# Shaping a minibinder for a Phocaeicola TlpA family protein

The target is a TlpA family protein disulfide reductase from Phocaeicola, possibly a single domain of it.

Target sequence: MYTIDRAPFPDITFYDSEGKGHTFEEFKGYYVYIDIWASWCVPCCKEIPHLQKLEKELRNPAVKFLSISIDRNEKSWKKKIAEMDLQGNQWLNKNNEISSRLNITAIPRFLLYDKDGQLINIDAFRPSNPQTKEMLEKLK

Starting minibinder: ENENENDEDIDPAALKKYKKLVRKEAKKYGIKVSKKTVRRMARHLANDPQAFKYYTPSSMKESVAVLEAQ

All structures and effects on binding described here come from computational prediction, not measurement.

## Helix 5 and the N-terminus

Q: Binder Val66, in helix 5, rests against target Val42. What does V66Y do?

A: It is expected to hurt, so the starting design remains the reference, the best design so far. Tyr66 keeps target Val42 and also reaches Lys46, but the ring may be too bulky here.

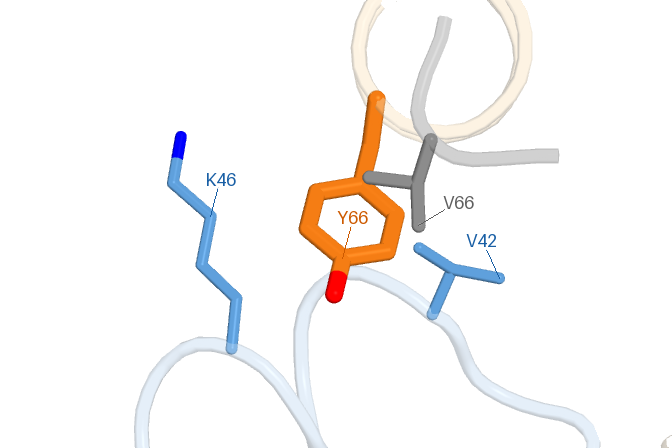
V66Y beside target Val42 and Lys46, with the old side chain gray, the new one orange and target residues blue. The close-ups each come from a single predicted structure, whose polar contacts are dashed; the text counts only contacts that most of the models share.

Q: Binder Asn4, in helix 1, has no lasting contact with the target. How does N4D fare?

A: Predicted affinity is higher, and N4D joins the reference. Asp4 makes no lasting contact either. Elsewhere, binder Tyr54 gains a hydrogen bond to target Ser99, and binder Lys53 approaches the similarly charged target Arg72. Any benefit seems indirect.

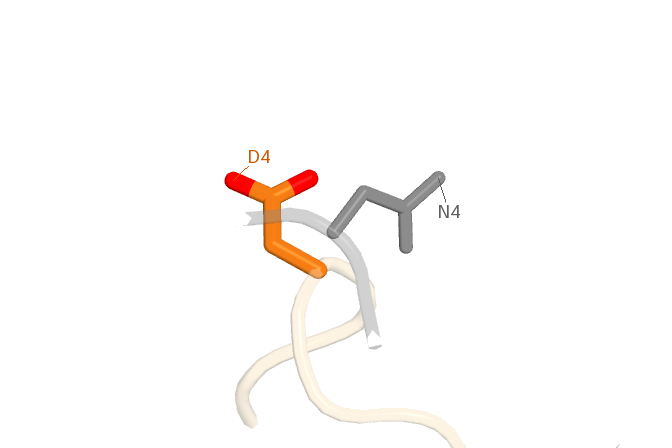
N4D, with the old binder laid onto the new pose and no target residue near enough to draw.

## Around target Trp40 and Asn73

Q: Binder Ala51, in helix 4, lies against target Trp40. What happens with A51V?

A: It comes out far behind in the prediction. Val51 still meets Trp40, but binder Asn47 loses its packing against target Asn73 and its hydrogen bond to Ser76. The branched side chain may nudge the binder out of position.

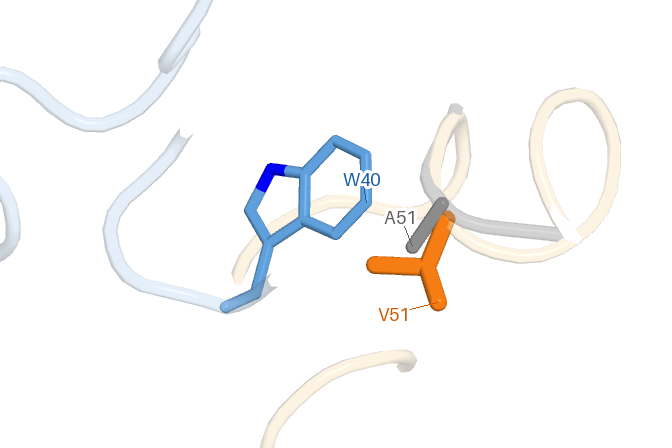
A51V next to target Trp40.

Q: Binder Gln50, in helix 4, touches target Trp40 and Arg72 and hydrogen-bonds to Asn96 and the Ile70 backbone. What about Q50L?

A: The change is computed to be strongly unfavorable. Leu50 retains only target Arg72, and binder Asn47 suffers the same losses as in the previous round. Leucine's side chain cannot form hydrogen bonds, which this version of the interface probably relies on.

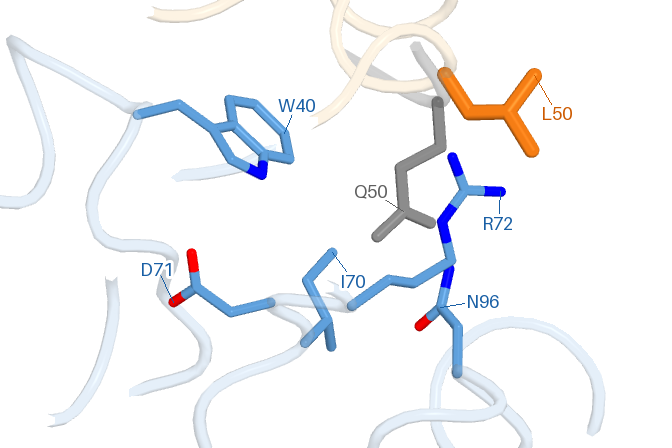
Q50L among target Trp40, Ile70, Asp71, Arg72 and Asn96.

Q: Binder Asn47, in helix 3, sits against target Asn73 and hydrogen-bonds to it and Ser76, while binder Val66 meets target Val42. How do N47S and V66Y do together?

A: Predicted affinity is much lower. Ser47 only grazes target Asn73, and Tyr66 again contacts target Val42 and Lys46. Serine is probably too short to keep the hydrogen bonds, though N47S is never tested alone.

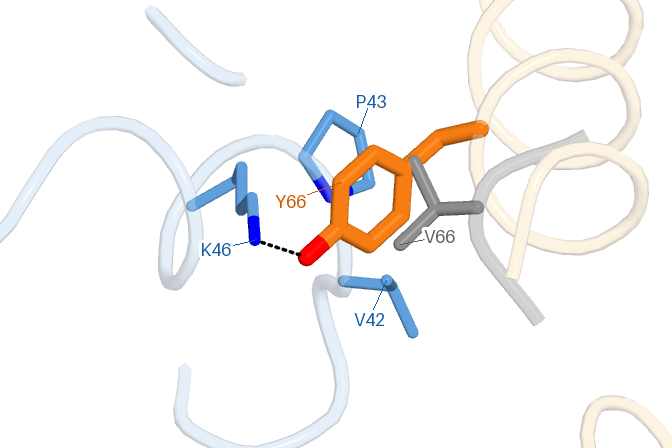
The V66Y half of the pair, with target Val42, Pro43 and Lys46.

Q: Binder Asp48, in a loop, nestles against target Trp40 and Arg72, hydrogen-bonding to Trp40 and the Arg72 backbone. It also lies near the negative target Asp71. What is the effect of D48M?

A: It is expected to hurt badly. No reliable bound arrangement emerges. Losing the hydrogen bonds plausibly costs more than removing the charge repulsion saves.

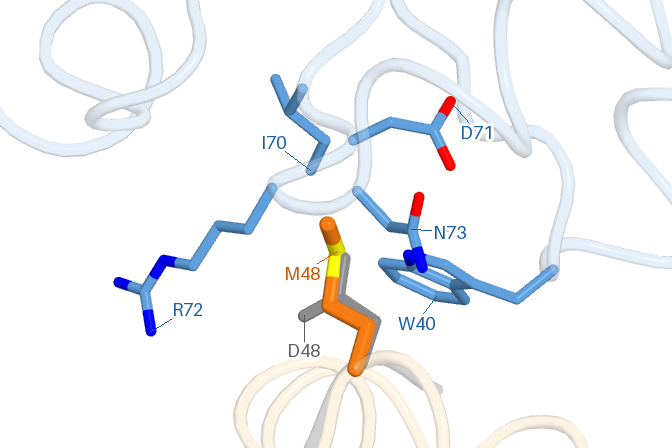
D48M laid onto the earlier design's pose, with target Trp40, Ile70, Asp71, Arg72 and Asn73.

Q: Binder Gln50 hydrogen-bonds to target Asn96 and the Ile70 backbone. What does the similarly shaped glutamate of Q50E do?

A: The variant falls far behind in the prediction, and its placement on the target is uncertain. Glutamate lacks the amide's hydrogen-bond donor and brings negative charge near target Asp71, and either could contribute.

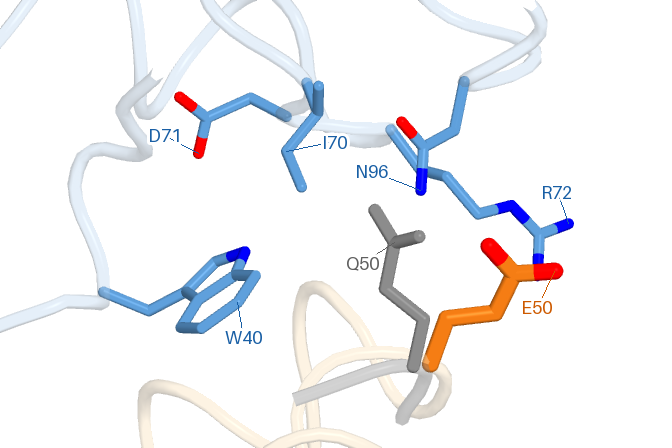
Q50E with target Trp40, Ile70, Asp71, Arg72 and Asn96.

## The target's Val42 patch

Q: Binder Val66 contacts only target Val42. How does V66I compare?

A: It is computed to be favorable, and the reference now carries N4D and V66I. Ile66 spans target Val42, Pro43 and Lys46. Since tyrosine also reaches Lys46, the advantage likely comes from the fit of a compact, branched hydrophobic side chain.

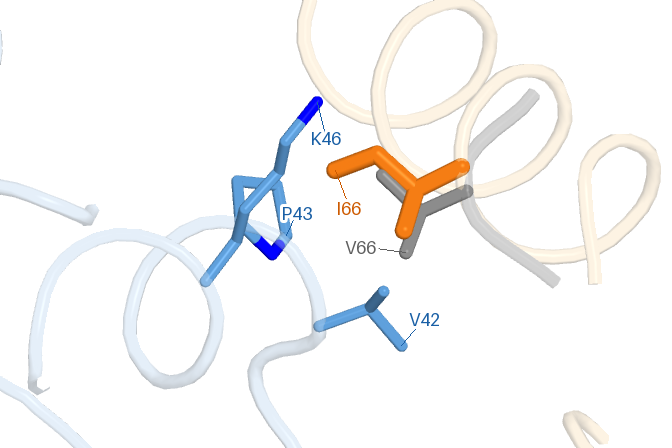
V66I beside target Val42, Pro43 and Lys46.

## The surface around target Ile70 and Asn96

Q: Binder Tyr54, in helix 4, lies against target Trp40, Ile70, Thr105, Ala106 and Ile107, and hydrogen-bonds to Asn96. What follows from Y54M?

A: Predicted affinity drops sharply. Met54 keeps the same packing partners but loses the hydrogen bond. This suggests that the hydroxyl, the rigid ring or both matter beyond simple hydrophobic coverage.

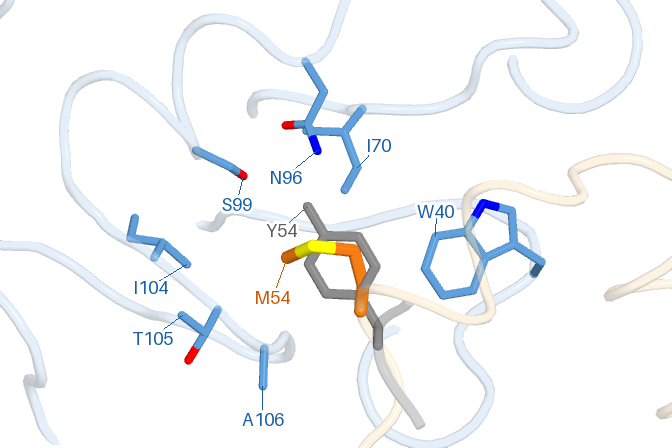
Y54M amid target residues including Trp40, Ile70, Asn96, Thr105 and Ala106.

Q: Y54Q puts a polar amide where the binder's ring meets target Trp40, Ile70 and Asn96. How does it fare?

A: It is computed to be very unfavorable, with no dependable model of the complex. Glutamine can form hydrogen bonds but probably lacks tyrosine's reach and broad, flat face.

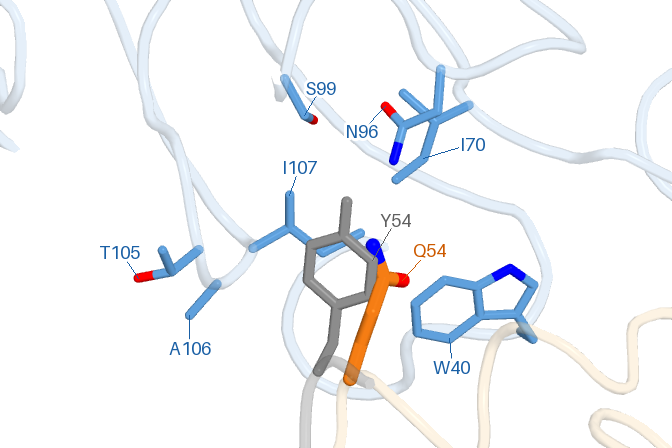
Y54Q amid target residues including Trp40, Ile70, Asn96, Ser99 and Ile107.

Q: Binder Glu3, in helix 1, sits near the like-charged target Glu83, while binder Tyr54 covers target Trp40, Ile70 and their neighbors. What do E3Y and Y54G do together?

A: The pair is expected to hurt greatly. The binder cannot be placed with confidence. Removing the Tyr54 side chain is the likelier cause, given the previous two rounds, but the changes are not separated.

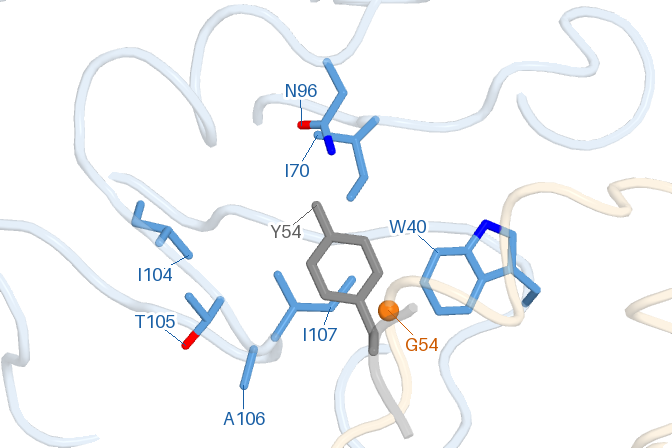
Y54G with target residues including Trp40, Ile70, Asn96 and Ile107.

## Helices 4 and 5 around target Trp40

Q: Binder Gln50 engages target Trp40, Ile70, Arg72 and Asn96, whereas binder Ser59, in helix 5, has no consistent partner. What comes of Q50H with S59Y?

A: The pair comes out far ahead in the prediction, and both changes enter the reference. Tyr59 settles against target Trp40, Cys41 and Pro43 and hydrogen-bonds to the backbones of Trp40 and Val42. His50 touches only target Arg72, and binder Tyr54 loses target Ile107. The contacts point to Tyr59 as a new anchor, although this round alone cannot assign credit.

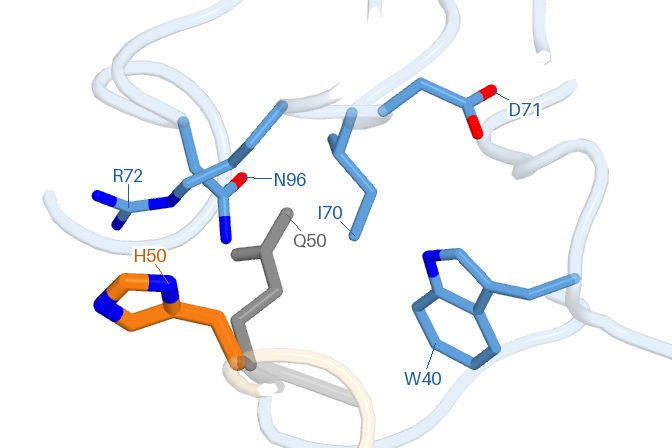
The Q50H half of the pair, with target Trp40, Ile70, Asp71, Arg72 and Asn96.

Q: Binder Ala51 presents its methyl group to target Trp40. What does the longer, flexible side chain of A51M do?

A: Predicted affinity is lower. Met51 still contacts Trp40, but binder Tyr59 loses its hydrogen bond to the target Val42 backbone. The added volume may disturb the fit nearby.

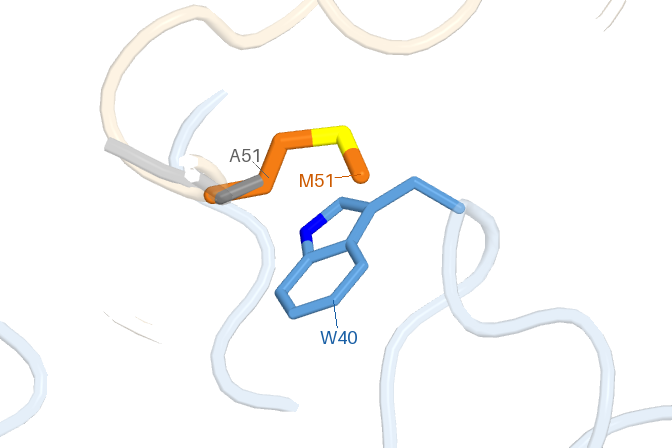
A51M next to target Trp40.

## Target Pro43, Arg126 and their surroundings

Q: In helix 5, binder Glu62 touches target Pro43 and now forms a salt bridge with Arg126, in place of its initial one with Lys46. Binder Leu67 rests on target Val42. How do E62R and L67F fare?

A: Together they are computed to be unfavorable. Arg62 keeps target Pro43 and Phe67 keeps target Val42, but the salt bridge disappears. Charge reversal is a plausible cause, though the larger Phe67 could contribute.

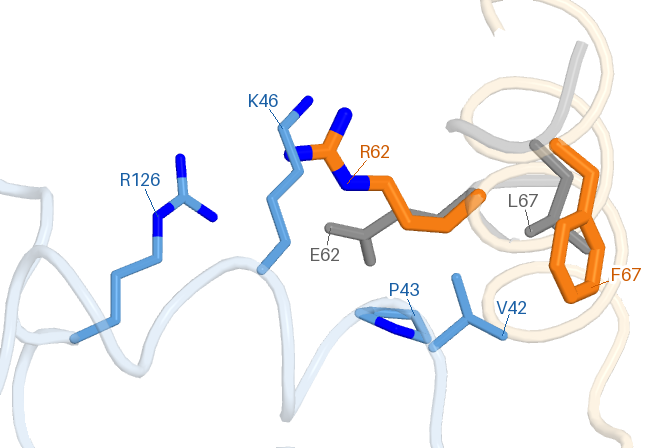
E62R and L67F with target Val42, Pro43, Lys46 and Arg126.

Q: Binder Asp48 hydrogen-bonds to target Trp40 and the Arg72 backbone, and binder Glu62 pairs with target Arg126. What about D48E with E62W?

A: This variant comes out behind in the prediction. Glu48 keeps the old contacts, adds a hydrogen bond to the target Asn73 backbone and presses against the negative Asp71. Trp62 touches target Pro43, Pro108 and Arg126 without a salt bridge. Poorer charge matching at either site may outweigh the added contacts.

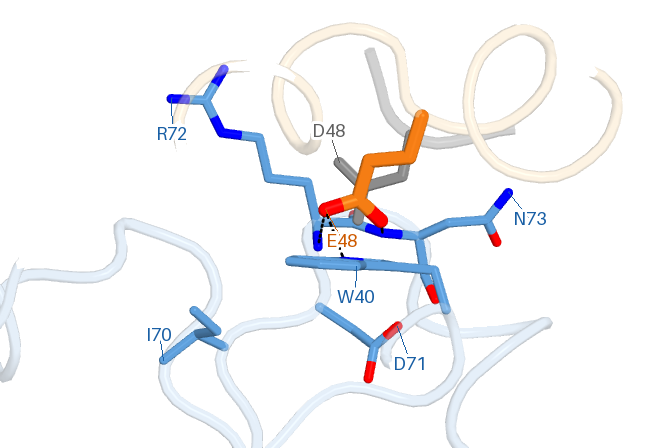
D48E with target Trp40, Ile70, Asp71, Arg72 and Asn73.

## Helix 4 and the target's Arg72 loop

Q: Binder Ala51 has target Trp40 as its sole partner. What results from A51Y?

A: Predicted affinity is far lower. Tyr51 contacts target Trp40, Asp71 and Arg72 and hydrogen-bonds to the Ile70 and Arg72 backbones. However, binder Asp48 loses its hold on target Trp40, and binder Asn47 loses its backbone hydrogen bond to target Asn73. The ring appears to displace more valuable interactions than it creates.

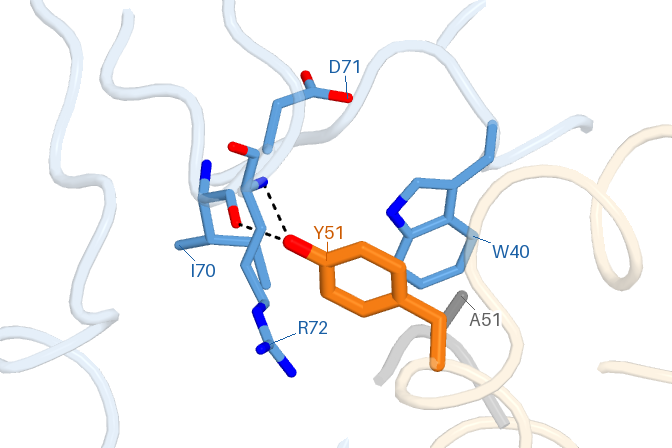
A51Y with target Trp40, Ile70, Asp71 and Arg72.

Q: Binder His50 leans on target Arg72. What happens when H50Q restores the original residue?

A: Predicted affinity is essentially unchanged, and the reference keeps His50. Gln50 now also touches only Arg72. This singles out S59Y as the source of the earlier gain, and suggests that the old hydrogen bonds at position 50 matter less once Tyr59 is present.

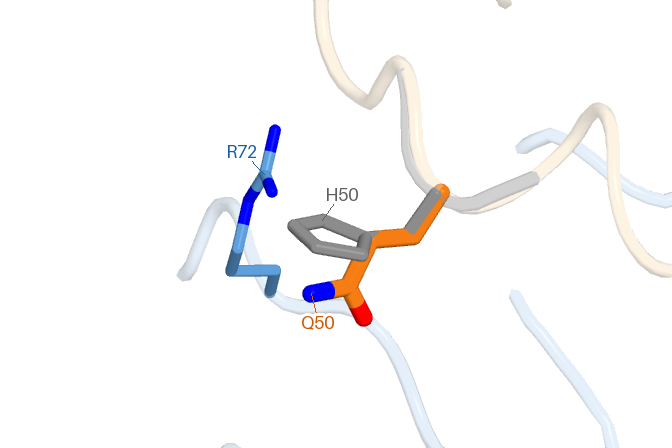
H50Q beside target Arg72.

## The interface as a whole

The best design carries N4D, Q50H, S59Y and V66I, and its predicted affinity is much higher than that of the start.

Final sequence: ENEDENDEDIDPAALKKYKKLVRKEAKKYGIKVSKKTVRRMARHLANDPHAFKYYTPSYMKESVAILEAQ

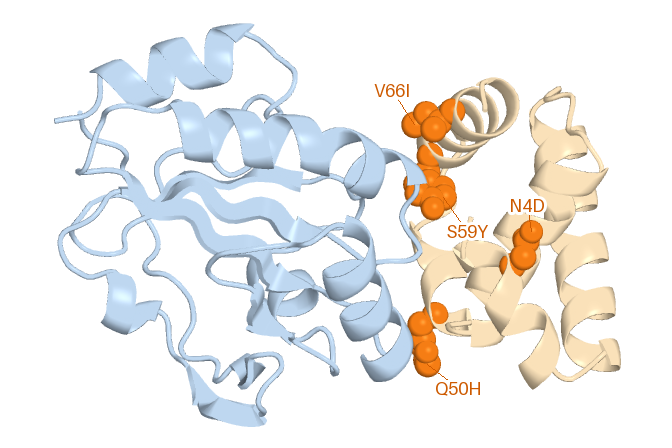
The final complex, with the target pale blue, the binder pale orange and the side chains that differ from the start as orange spheres.

The predictions favor a binder that surrounds target Trp40. Binder Tyr54 and Tyr59 each combine ring packing with hydrogen bonds, Asp48 supplies short polar links to target Trp40 and the Arg72 backbone, and Ala51 stays small enough to leave its neighbors in place. Binder His44 also contacts Trp40, though it is never varied.

Around that core, the predictions favor isoleucine at binder position 66 against target Val42, Pro43 and Lys46. Paired changes give more tentative support for keeping Asn47 and the negative Glu62. With Tyr59 present, histidine and glutamine serve about equally at position 50, and Asp4 is favored for reasons the contacts leave unclear.

The predictions discourage enlarging binder Ala51, replacing Tyr54, putting methionine at position 48 or using tyrosine at position 66. Leucine and glutamate at position 50 are also disfavored, at least without Tyr59. Extra contacts alone are not expected to help when the side chain making them crowds the residues around target Trp40.